Student: The target is a DUF1905 domain-containing protein from Sphingomonadales: MTDMVEATVPLTCWRGDRGTYHLVVITGETADAIAMHARLHRLEYGRQRGFGSVKVIARIGETQWKTSVFPQNKSAPSSSEAVGPQEREWVLLVSKKVMRAEDLAEGDEVRLELELI

The starting minibinder, 67 residues long, is: MSEAEKQRELKATTAILRKHVRYLREDEGFTDNEVFEILYVKLKEKFKNSAELFNRAMNRIVVLLEQ

How does it sit?

Tutor: Every structure and outcome here is a computed prediction, not a laboratory measurement. The binder's second helix lies across the target's strands, touching S68, F70, V91 and L93. Its third helix meets the target's W14 and the loop residues D17 and R18. On another loop, the target's F51 lies against the binder's L24, F30, I38 and K42.

Student: With that as the reference, what does M58L do? M58, in the binder's third helix, rests on the target's W14.

Tutor: It comes out far behind in the prediction and is dropped. The variant cannot be placed reliably, so its contacts are unknown. Perhaps branched leucine cannot follow the tryptophan's surface as flexible methionine does.

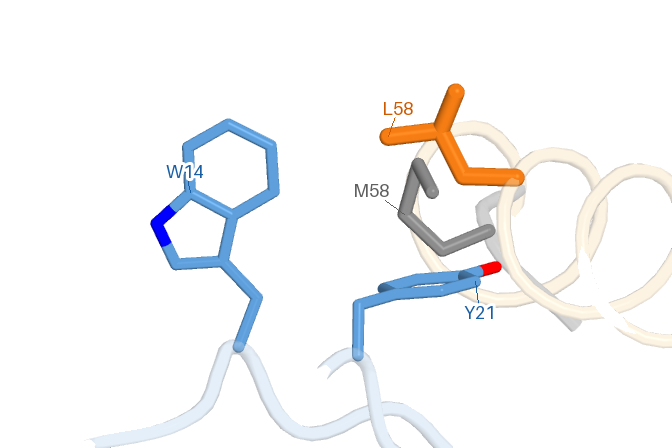
M58L near the target's W14 and Y21, with the old side chain gray, the new one orange and target residues blue. Each close-up shows one of several predicted models, with close polar atoms joined by dashes; the discussion ignores those that don't recur across predictions.

Student: What about I38A, in the second helix? The isoleucine touches the target's F51 and F70.

Tutor: The modelled interface improves greatly, and this becomes the reference. Alanine still touches both rings, while the target's F51 gains the binder's H20 as a neighbor and loses F30. A smaller side chain probably lets the helix settle more comfortably against the rings.

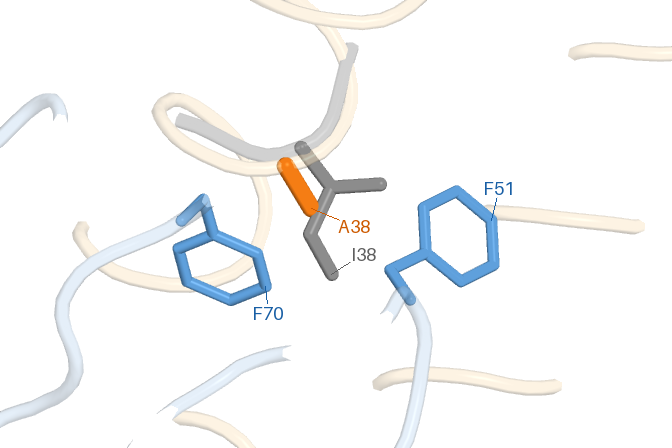
I38A beside the target's F51 and F70.

Student: And I61L? That third-helix isoleucine has no lasting contact with the target.

Tutor: It comes out ahead in the prediction and joins I38A in the reference. Leucine makes no lasting contact either, so the contacts don't explain the gain. An effect on the binder's own packing is possible.

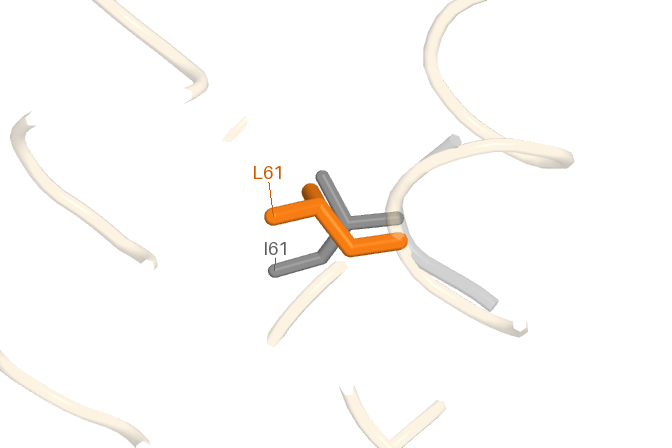
I61L, with no target residue close enough to draw.

Student: How does E37T fare? This second-helix glutamate touches the target's F70, L92 and L93, and hydrogen-bonds to the L93 backbone.

Tutor: The modelled interface improves, so the reference takes on E37T too. Threonine sits against the target's F70 and V91, without that hydrogen bond. A compact, uncharged residue may suit this hydrophobic patch better than a carboxylate that prefers water.

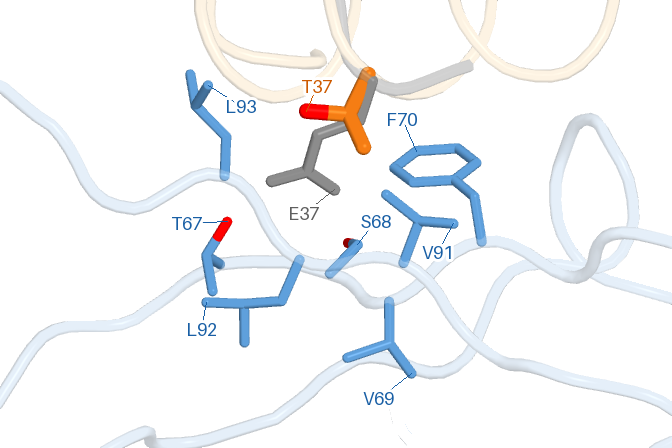
E37T with target residues including F70, V91, L92 and L93.

Student: What happens with N55Q, where the third helix hydrogen-bonds to the target's W14?

Tutor: The prediction hardly moves, and the reference stays. Glutamine keeps the bond, leans on W14 and adds a hydrogen bond to the target's R15 backbone. The cost of ordering a longer side chain may offset those additions.

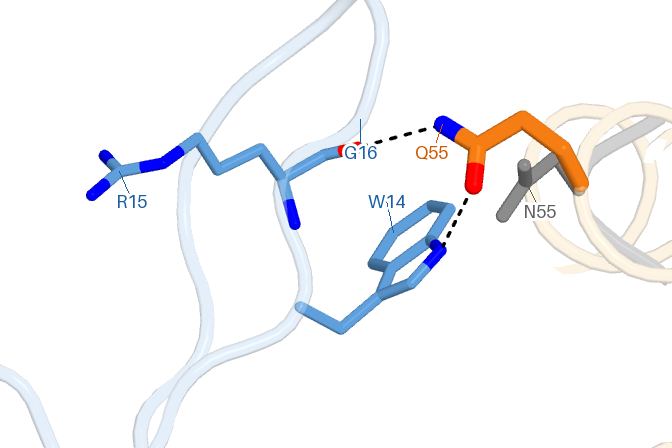
N55Q alongside the target's W14, R15 and G16.

Student: The binder's N33, early in the second helix, touches the target's L93. What does N33E do?

Tutor: It comes out level and isn't kept. Glutamate touches L93 as well, which suggests this contact tolerates a charge.

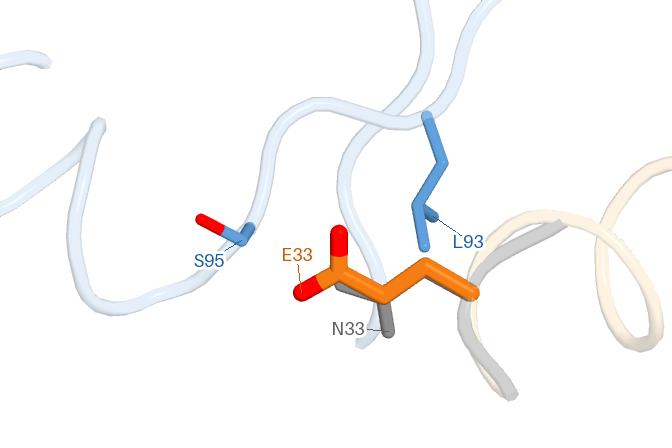
N33E near the target's L93 and S95.

Student: What of F36M? That second-helix ring meets the target's W14, Y21 and L93.

Tutor: The modelled interface is about as good as before, so phenylalanine stays. Methionine holds Y21 and L93 but loses W14, while the binder's F30 picks up the target's R49. The ring appears dispensable.

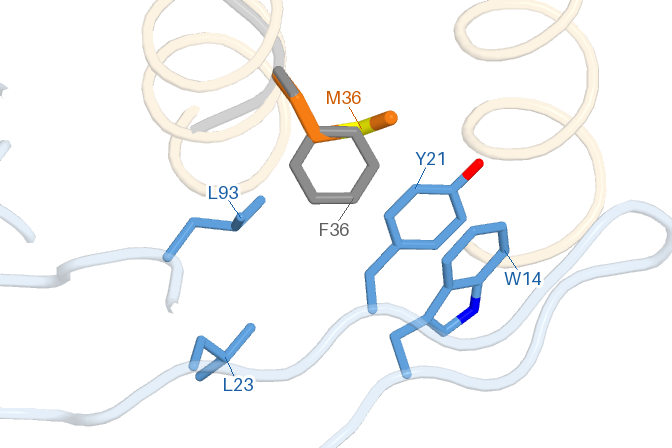
F36M among the target's W14, Y21, L23 and L93.

Student: And K42R, where a second-helix lysine lies against the target's F51?

Tutor: This round is a draw, leaving the reference alone. Arginine also lies against F51, plausibly because both long side chains offer the ring a similar surface.

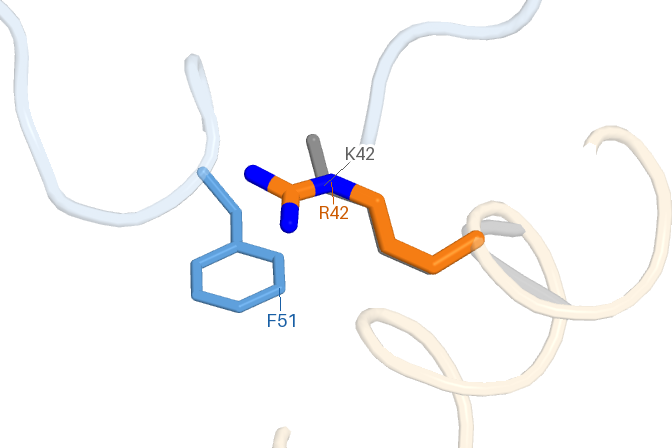
K42R beside the target's F51.

Student: In the binder's third helix, V63 only grazes the target's R18. How does V63Y do?

Tutor: Neither ahead nor behind, so valine remains. Tyrosine finds no consistent partner on the target, suggesting that this position is peripheral.

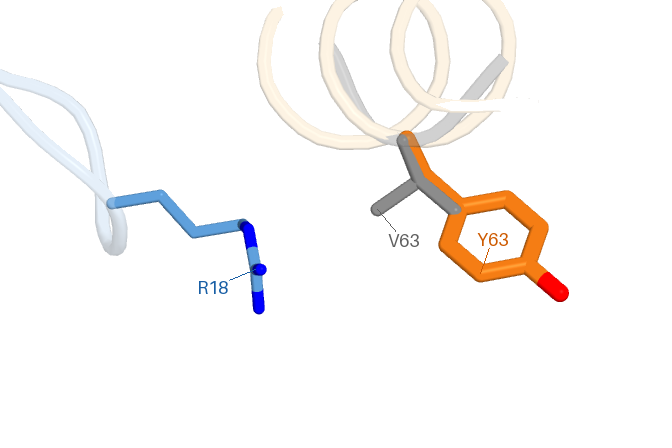
V63Y near the target's R18.

Student: What does F36L do at the position touching the target's W14, Y21 and L93?

Tutor: It ties with the reference and is set aside. Like methionine, leucine retains Y21 and L93 and gives up W14, and the binder's F30 again reaches the target's R49. A fairly large hydrophobic residue seems sufficient.

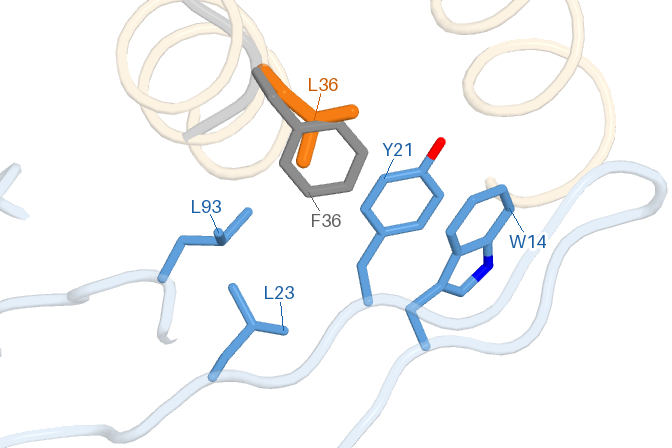
F36L among the target's W14, Y21, L23 and L93.

Student: How about F54M? That third-helix phenylalanine just brushes the target's W14.

Tutor: The prediction is much the same, and the mutation isn't adopted. Methionine has no persistent target contact, so the ring's light touch probably contributes little.

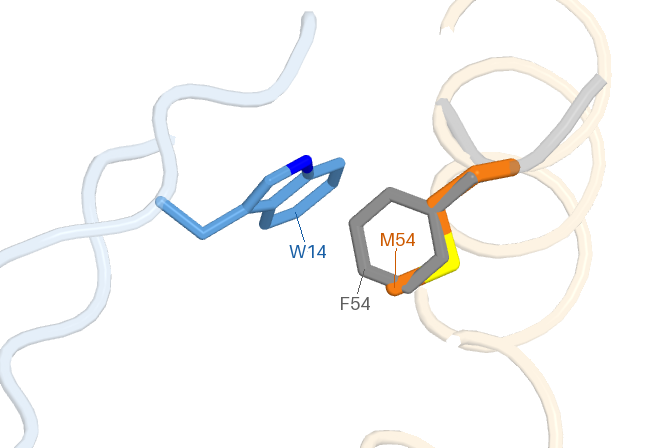
F54M near the target's W14.

Student: The binder's E34, in the second helix, touches the target's T67, S68 and F70, hydrogen-bonding to both the side chain and backbone of S68. What does E34F do?

Tutor: The modelled interface deteriorates, and glutamate stays. Phenylalanine contacts the target's F51, S68 and F70 but cannot make those bonds. The binder's V41 gains the target's F70, yet its H20 loses the target's F51, and its E28 and F30 lose the target's G50. Swapping a polar anchor for a bulky ring likely disturbs the fit along that loop.

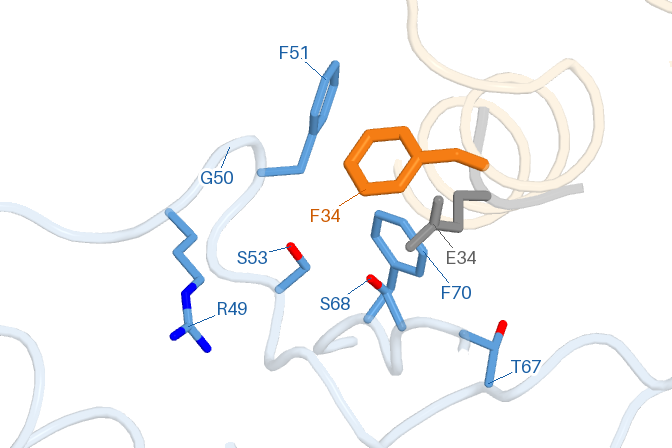
E34F with target residues including G50, F51, T67, S68 and F70.

Student: And K42M, replacing the lysine next to the target's F51?

Tutor: There is no real change in the prediction, and lysine is retained. Methionine keeps the F51 contact. With lysine, arginine and methionine all comparable, the positive charge looks unnecessary.

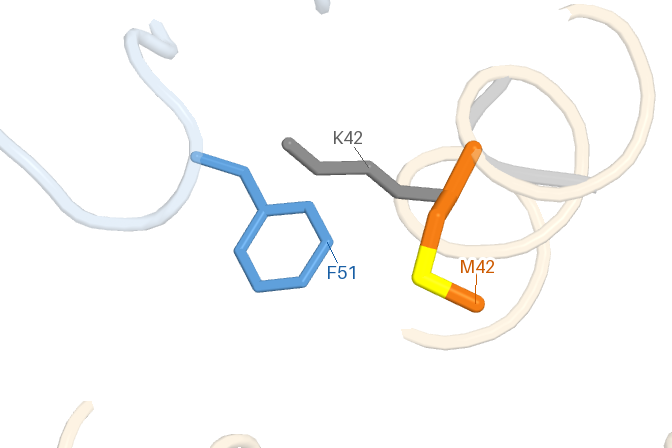
K42M beside the target's F51.

Student: What comes of N33F, at the asparagine touching the target's L93?

Tutor: It runs even with the reference, which stands. The ring touches the target's L93 and S95. Since amide, acid and aromatic side chains fare alike, this position seems permissive.

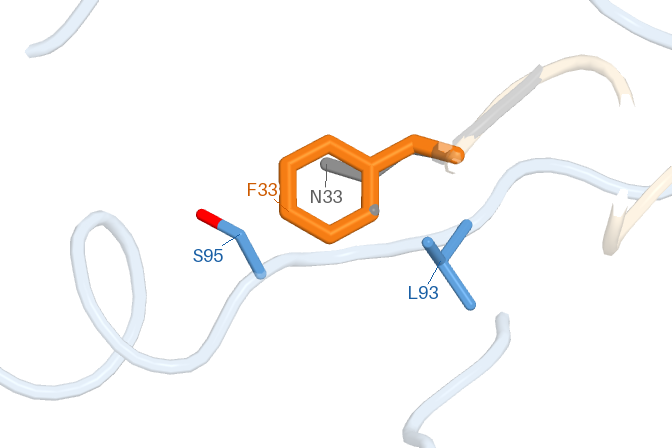
N33F near the target's L93 and S95.

Student: The binder's T37 sits against the target's F70 and V91. What about T37F?

Tutor: That falls far behind in the prediction, so threonine stays. Phenylalanine touches the target's L23, F70, V91 and L93, and the binder's V41 also reaches F70. Despite the added contacts, the ring may be too bulky for the helix to seat well, consistent with compact threonine also beating glutamate.

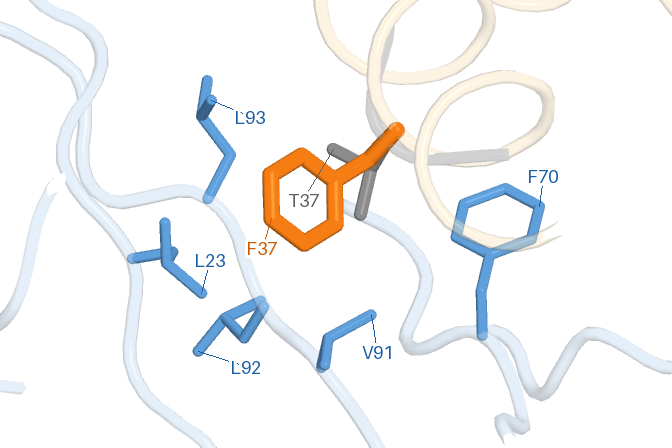
T37F among the target's L23, F70, V91, L92 and L93.

Student: How does H20M fare? This first-helix histidine touches the target's F51.

Tutor: The modelled interface holds steady, and the reference is unchanged. Methionine meets F51 too, so that contact apparently needs nothing specific to histidine.

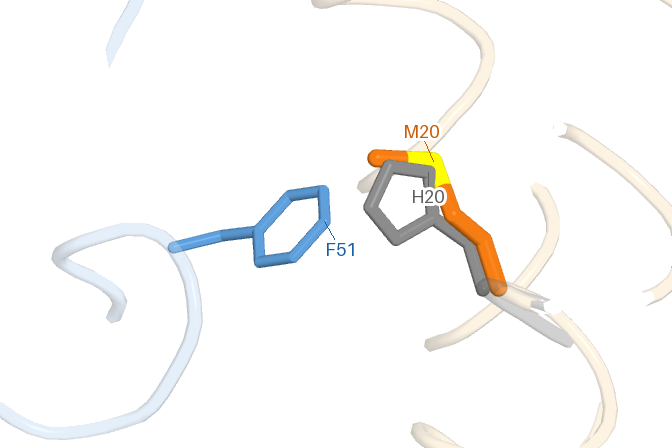
H20M beside the target's F51.

Student: And N55Y, at the asparagine that hydrogen-bonds to the target's W14?

Tutor: It comes out about level and isn't carried forward. Tyrosine rests on the target's W14 and D17 and hydrogen-bonds to D17 instead, while the binder's Y40 gains contact with W14. The new interactions may simply balance the lost bond.

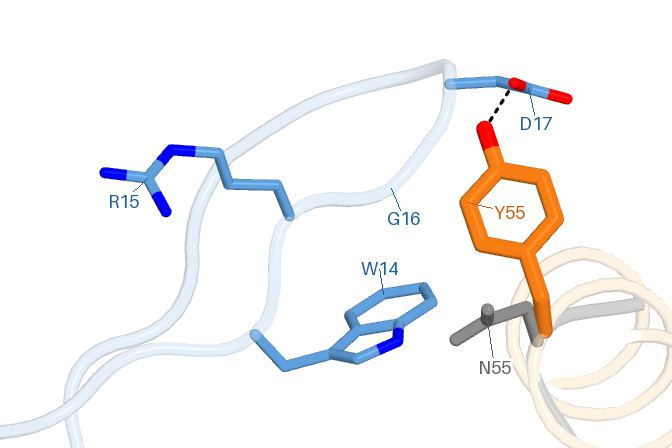
N55Y alongside the target's W14, R15, G16 and D17.

Student: Which design is best overall?

Tutor: The one carrying I38A, I61L and E37T, which is far ahead of the start in the prediction and has a confidently modelled interface. Its sequence is: MSEAEKQRELKATTAILRKHVRYLREDEGFTDNEVFTALYVKLKEKFKNSAELFNRAMNRLVVLLEQ

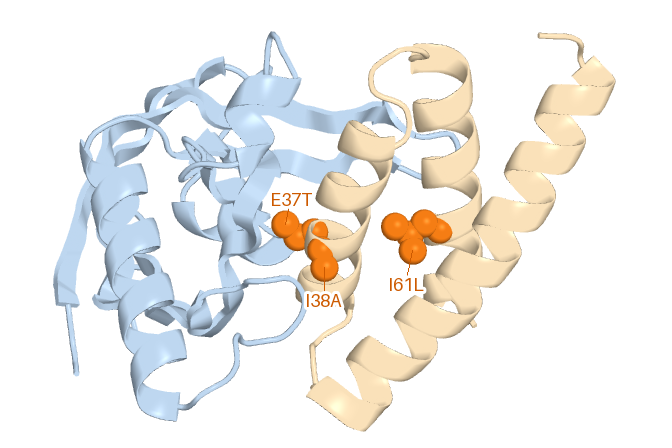
The whole final complex, with the target pale blue, the binder pale orange and the side chains that differ from the start as orange spheres.

Student: So what does this target want from a binder?

Tutor: The predictions favor small side chains where the second helix meets the target's hydrophobic surface: alanine at binder position 38 against the target's F51 and F70, and threonine at 37 against its F70 and V91. They also favor glutamate at 34, hydrogen-bonded to the target's S68, and methionine at 58 on its W14. Away from the interface, leucine is preferred to isoleucine at 61.

The best model also has the binder's N59 hydrogen-bonded to the target's D17 and its E66 in a salt bridge with the target's R18, though no round tests either. Binder position 36 accepts several sizeable hydrophobic residues, 42 accepts several long ones, and 20, 33, 54, 55 and 63 tolerate the mutations tried.

The changes to avoid are a bulky ring or a return to glutamate at 37, isoleucine at 38, phenylalanine at 34 and leucine at 58. Throughout, the predictions favor a side chain that fits its place over one that merely touches more of the target.